Scientist: What is the starting design, and how does it sit on its target?
The target is glycine cleavage system protein H from Nocardia: MQVHQLPIDRAYTGKHLWVALAPGEGFADSPLRVGLTAAAVPDRAVAALRLPPIRSIVDAGVACGAVRMADGSEFAIHAPIGGLVTIHNAAALEQPELLAQDPFHAGWLFAVLPAPGSSSDGLLTHTRYLEELRTVTR
The starting design is a 68-residue minibinder: GVSYRAKMRVYSALRAYLEQFPDVFSPRDLRKYRRALREFERDPEGGYPRLHRANQRAIRALHEAARR

Co-folded model of the target and the binder:
Amino acid sequence: MQVHQLPIDRAYTGKHLWVALAPGEGFADSPLRVGLTAAAVPDRAVAALRLPPIRSIVDAGVACGAVRMADGSEFAIHAPIGGLVTIHNAAALEQPELLAQDPFHAGWLFAVLPAPGSSSDGLLTHTRYLEELRTVTR
Amino acid sequence: GVSYRAKMRVYSALRAYLEQFPDVFSPRDLRKYRRALREFERDPEGGYPRLHRANQRAIRALHEAARR
């Protein structure tokens, strides 16, 4: 069993996504990388990845893509923030196993340029996300 | 505040992304943006306000275009 240390320089959602945004920071005027936490893809083979189209708009909390596991099961990617999809991680599309092998670094999914006037208020801190993981794993 | 290198990485990536949208940004728009980025590179504190305003305008234009 492999345990990934949760980075403290991320914000999180309850659907096991992270945003490359340090705690206490507001959105910068720049694209932010997003990805899945290790809890989303526990030690199982990821078979395929479907990402929202580049230049499309995603909305916070809304399904915008999917992950298919080798056993045929599938789960939705719920955008952690709203905005414009700017770029995909081509390496993750070519090698979806990166999502399980290195979820917090090489396994990022896509970048989002936050919508004008949006805020990070709906995101969880590292500590709050850990608390949510603890309640699930009891 | 935020480290110069972190800001440079982010703004350089945004510059490269803006170049993919000739339907939204003219060559003149991109030249202005590149100039602002170079000025920020030479003088981070003095150049940041101009780069920030250029970013705000570009971000608004991208979102408006994507909604069409």

Colleague: It leans mainly on helices 1 and 3. From helix 1, V10, L14 and Y17 rest on target S30, P31 and T86, and loop residues F21 and D23 meet target R55. Helix 3 runs from target D29 to a largely nonpolar patch around I57, L84 and L113. All structures and binding effects here come from prediction, not laboratory measurement.

Scientist: What do Q56M and H63F do in helix 3?

Colleague: The variant ranks far better and becomes the template. M56 trades a hydrogen bond to target D29 for packing. H63 touched target L84, L113, A115 and P116; F63 keeps these, loses a hydrogen bond to L113's backbone, and adds I57 and G83. A nonpolar ring plausibly suits that patch, though neither substitution is isolated.

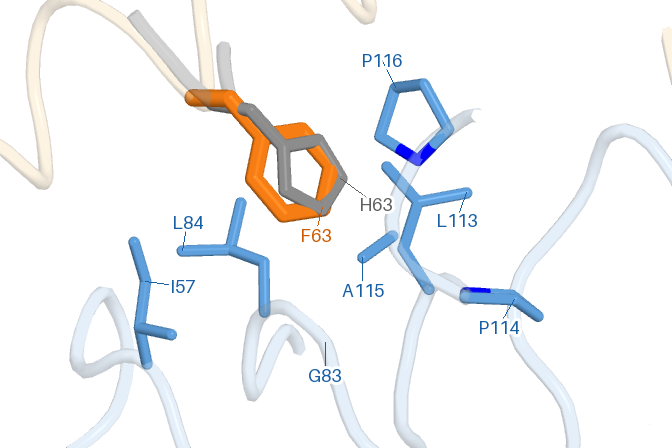
H63F beside target I57, G83, L84 and L113 to P116, with the old side chain gray, the new orange and target residues blue. Dashes in these pictures mark polar contacts in a single prediction; the description keeps to bonds found in a majority of the models.

Scientist: And F21I with I59M?

Colleague: They come out far behind in the prediction, with no reliable placement on the target. In the template, loop residue F21 covers target I54, R55 and T86, while I59 lies against D29 and L113. Both replacements are hydrophobic, so shape may matter.

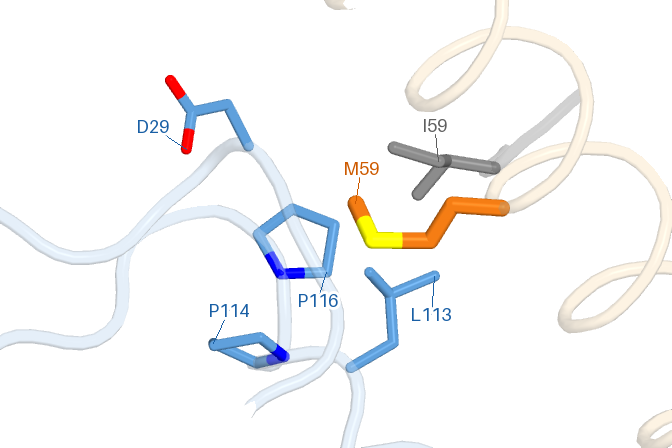
I59M with target D29, L113, P114 and P116.

Scientist: How about A13P and D23N?

Colleague: The predicted effect is strongly negative, and the binding position becomes uncertain. Proline could disrupt helix 1 where A13 meets target S30, and neutral asparagine cannot keep D23's salt bridge to target R55.

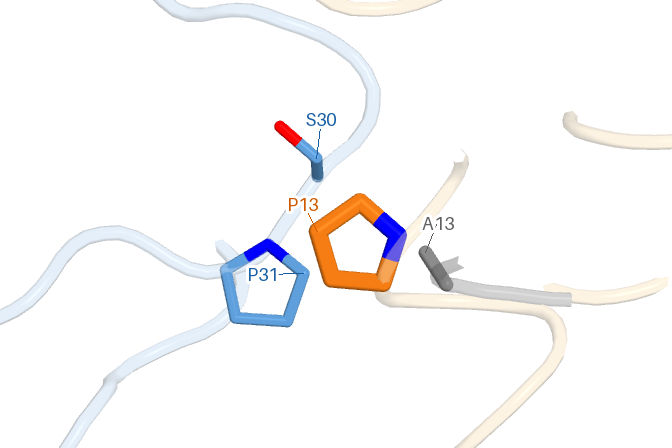
A13P near target S30 and P31.

Scientist: What happens with Y17R and V24L?

Colleague: That variant ranks worse. Position 17 swaps ring packing on target P31 for a hydrogen bond to the backbone of target D29, while position 24 still only grazes target R55. Binder M56 and I59 also lose some packing, which the new bond apparently doesn't repay.

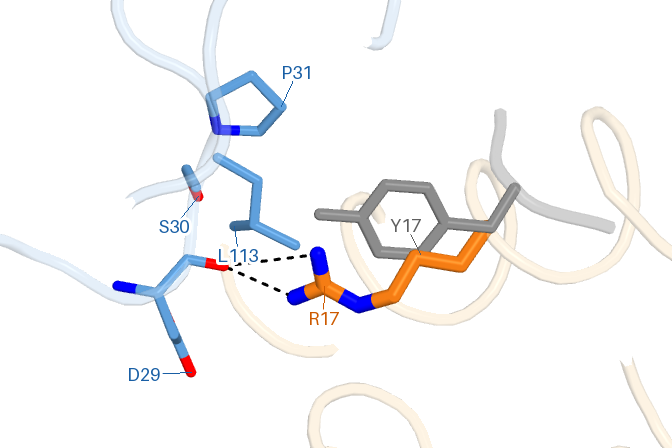
Y17R among target D29, S30, P31 and L113.

Scientist: What about R9S and Q20E in helix 1?

Colleague: They are expected to enhance affinity, and both enter the template. The contacts hardly explain it: position 9 brushes target S30 either way, and position 20 loses faint contact with target T86 and I87 while staying near R55. Glutamate may complement that arginine's charge, but no salt bridge appears.

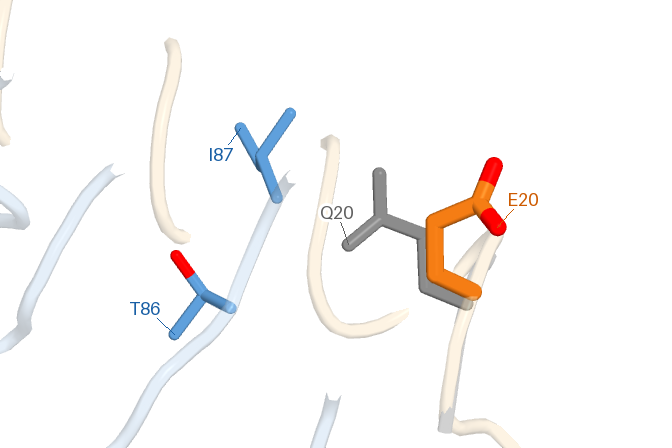
Q20E beside target T86 and I87.

Scientist: Suppose we take D23K and L62V.

Colleague: Those are expected to hurt badly, and no convincing complex emerges. Lysine puts a positive charge where aspartate paired with target R55, suggesting repulsion. Valine shortens a helix 3 side chain that only skimmed target L84 and L113.

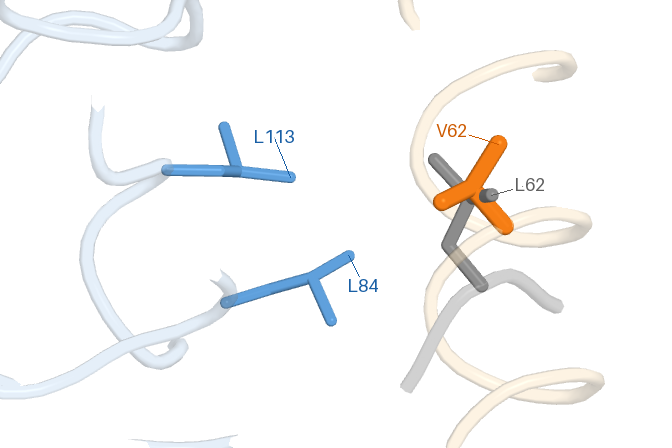
L62V with target L84 and L113.

Scientist: How do Y17M, L62Y and F63M fare together?

Colleague: Far worse in the ranking, with no dependable placement. The rings that lay on target P31 and the nonpolar patch become flexible chains, while position 62 gains bulk. Any of these could be responsible.

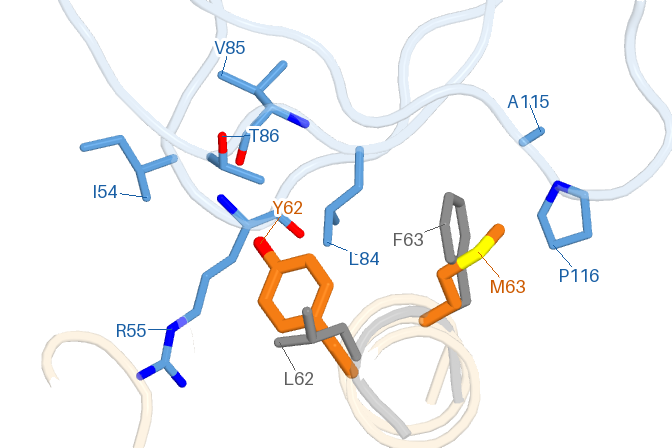
F63M and L62Y laid onto the earlier design's pose, with target I54, R55, L84 to T86, A115 and P116.

Scientist: And F21Y, D23H and F63Y?

Colleague: This variant is expected to reduce affinity sharply, and its docking is unresolved. The rings remain, but each gains a hydroxyl that may be costly to bury. Histidine also removes the negative charge facing target R55, so the tyrosines can't be judged separately.

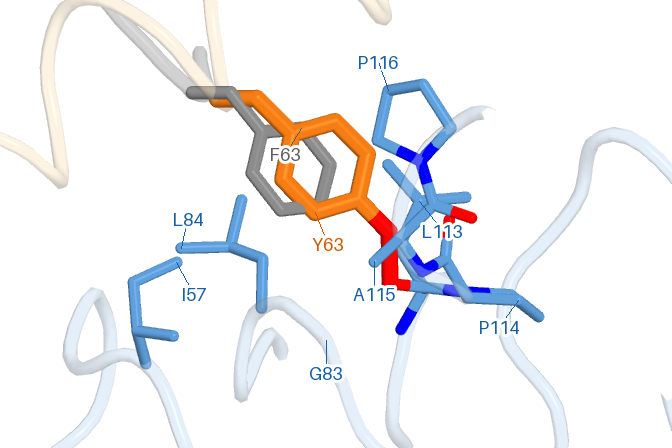
F63Y against target I57, G83, L84 and L113 to P116.

Scientist: What does E20H with L62I give?

Colleague: A large negative effect in the prediction, with no settled position on the target. E20 only grazed target R55, and L62 target L84 and L113, so contacts explain little. Lost charge, or isoleucine's weaker preference for helices, might contribute.

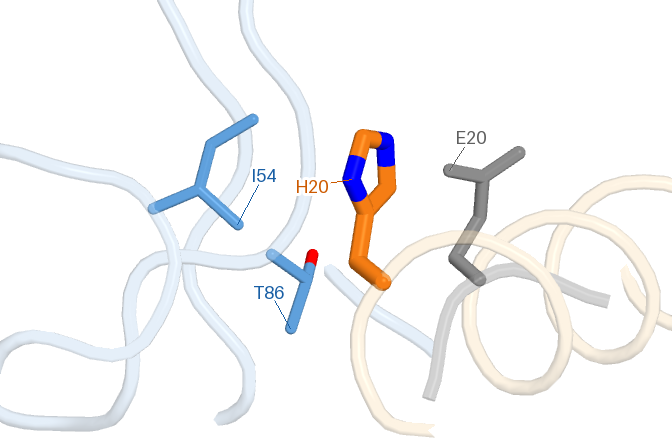
E20H near target I54 and T86.

Scientist: How about S9Q and Y17S?

Colleague: The pair comes out behind in the prediction. Q9 merely adds a faint touch on target A28 to that on S30. Serine at 17 gives up the packing on target P31 and finds no stable partner, which seems the likelier cost.

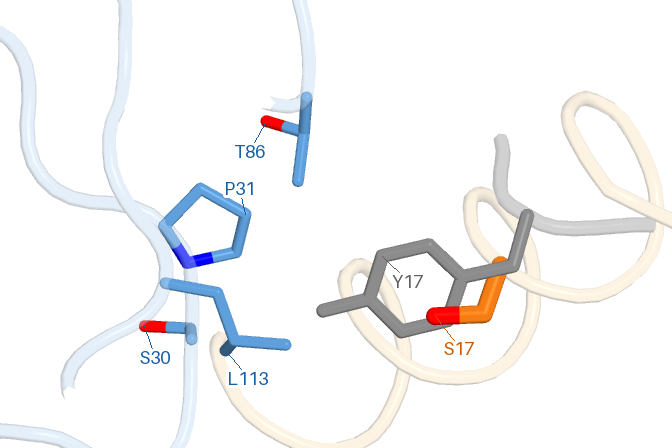
Y17S with target S30, P31, T86 and L113.

Scientist: What of Y17L, F21E and F63V?

Colleague: They rank far worse, and the binder can't be placed with confidence. The rings that met target P31, I54 and the L84 patch all disappear. Valine probably underfills that patch, and glutamate is a poor partner for isoleucine, even with target R55 nearby.

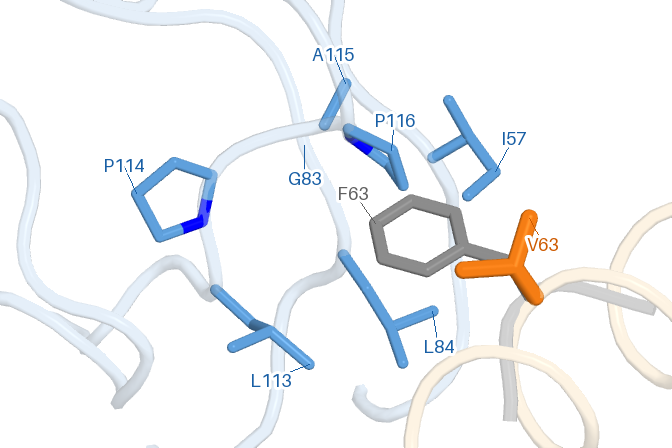
F63V laid onto the earlier design's pose, with target I57, G83, L84 and L113 to P116.

Scientist: And Y17T with I59R?

Colleague: That is expected to hurt considerably. R59 replaces packing on target D29 and L113 with a salt bridge to D29 and a hydrogen bond to P114's backbone. However, T17 lets go of target P31, and binder F21 loses target I54 and T86. The polar gains seem not to offset the lost packing.

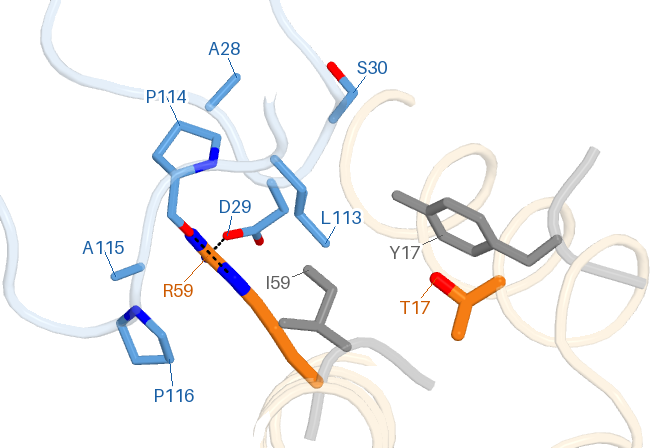
I59R and Y17T with target A28 to S30 and L113 to P116.

Scientist: What do N55Y and I59V do in helix 3?

Colleague: They fall far behind in the prediction. Y55 keeps asparagine's hydrogen bond to the backbone of target D29 and adds packing there. The shorter V59 holds target L113 but loses D29, as does binder M56. Perhaps the helix fits less well against that loop.

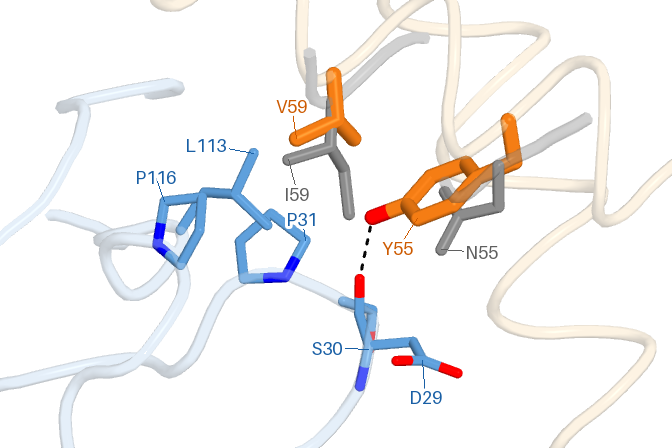
N55Y and I59V beside target D29 to P31, L113 and P116.

Scientist: How does V24L fare with A66E?

Colleague: The predicted effect is heavily negative, leaving no trustworthy arrangement. A66, late in helix 3, sat against target I57, where a larger, charged side chain may not fit. V24L appeared earlier in a variant that stayed docked, which casts suspicion on A66E.

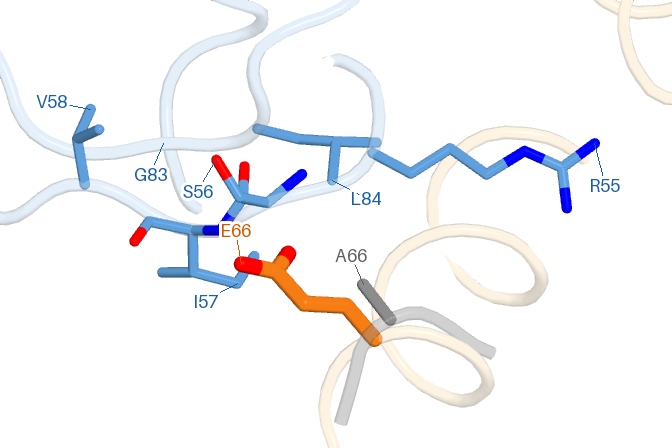
A66E laid onto the earlier design's pose, with target R55 to V58, G83 and L84.

Scientist: And E20S with F21L?

Colleague: The variant ranks far worse. S20 has no lasting contact, and L21 keeps target R55 but loses I54 and T86. The binder shifts, bringing its Y11 onto target D29 and S30 and taking Y17 off P31. The broad ring at 21 may help hold the orientation.

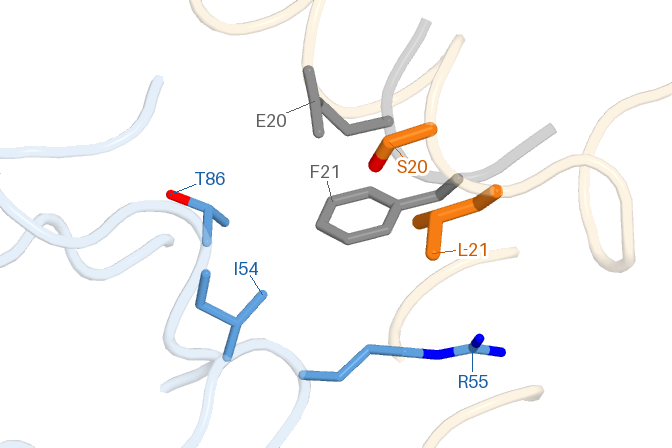
F21L and E20S with target I54, R55 and T86.

Scientist: What about V24I and L62F?

Colleague: They are expected to reduce affinity greatly. I24 skims target R55 as valine did, and F62 packs against target L84, where leucine lightly touched L84 and L113. These contacts don't account for the drop.

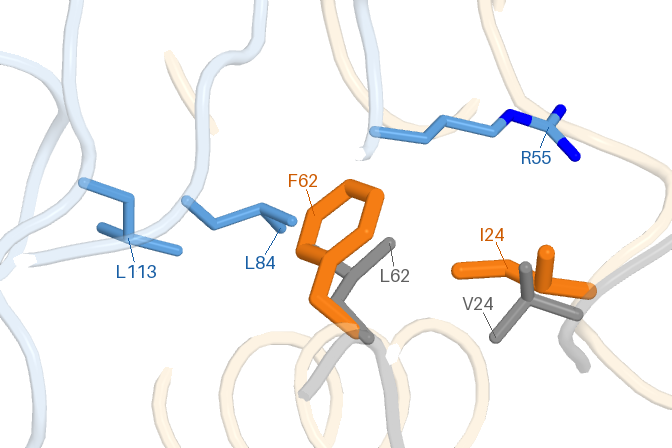
L62F and V24I near target R55, L84 and L113.

Scientist: What happens with S9R, A16F and H52Y?

Colleague: This variant comes out ahead in the prediction and becomes the template. Where serine brushed target S30, the restored R9 now forms a salt bridge with target E25. F16 covers target T86 and I87, where alanine had no steady contact. Position 52 stays marginal beside target D29. The additions from helix 1 plausibly explain the gain, but neither is isolated.

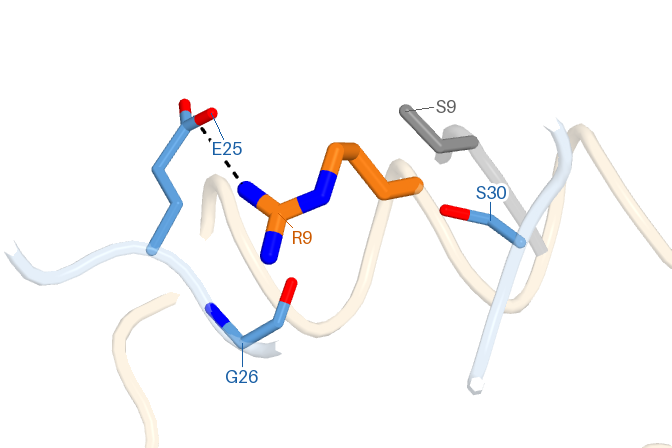
S9R with target E25, G26 and S30.

Scientist: Which design is best overall?

Colleague: That one, carrying A16F, Q20E, H52Y, Q56M and H63F. It ranks far better than the start, with a confidently predicted interface.
Its sequence is: GVSYRAKMRVYSALRFYLEEFPDVFSPRDLRKYRRALREFERDPEGGYPRLYRANMRAIRALFEAARR

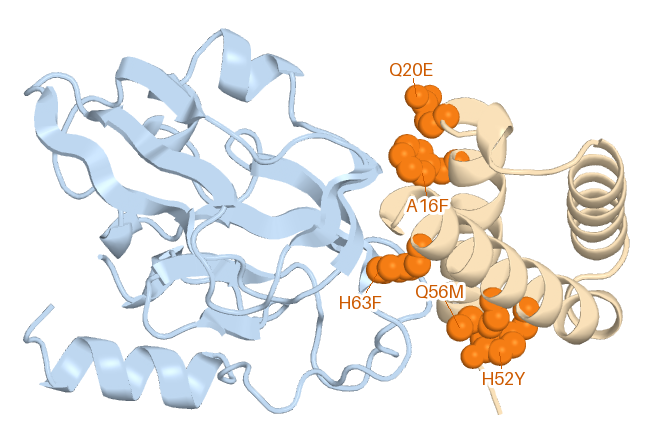
The final complex, with the target pale blue, the binder pale orange and side chains that differ from the start as orange spheres.

Scientist: So what does this target want from a binder?

Colleague: The predictions favor aromatic rings on its nonpolar surfaces: binder F63 on the patch from I57 and L84 to L113 and P116, F21 on I54, R55 and T86, Y17 on P31 and L113, and F16 on T86 and I87. Alongside them, they favor binder I59 against target D29 and L113, and small alanines at 13 and 66.

For polar contacts, they favor binder D23 opposite target R55, R5 and R9 opposite target E25, and N55 bonding to target D29's backbone.

They disfavor replacing the rings at 17, 21 and 63, removing the charge at 23, putting proline in helix 1 or glutamate at 66, and trading packing for polar bonds. Even lightly engaged L62 seems best kept. Because the substitutions come in groups, each single-position preference remains an inference.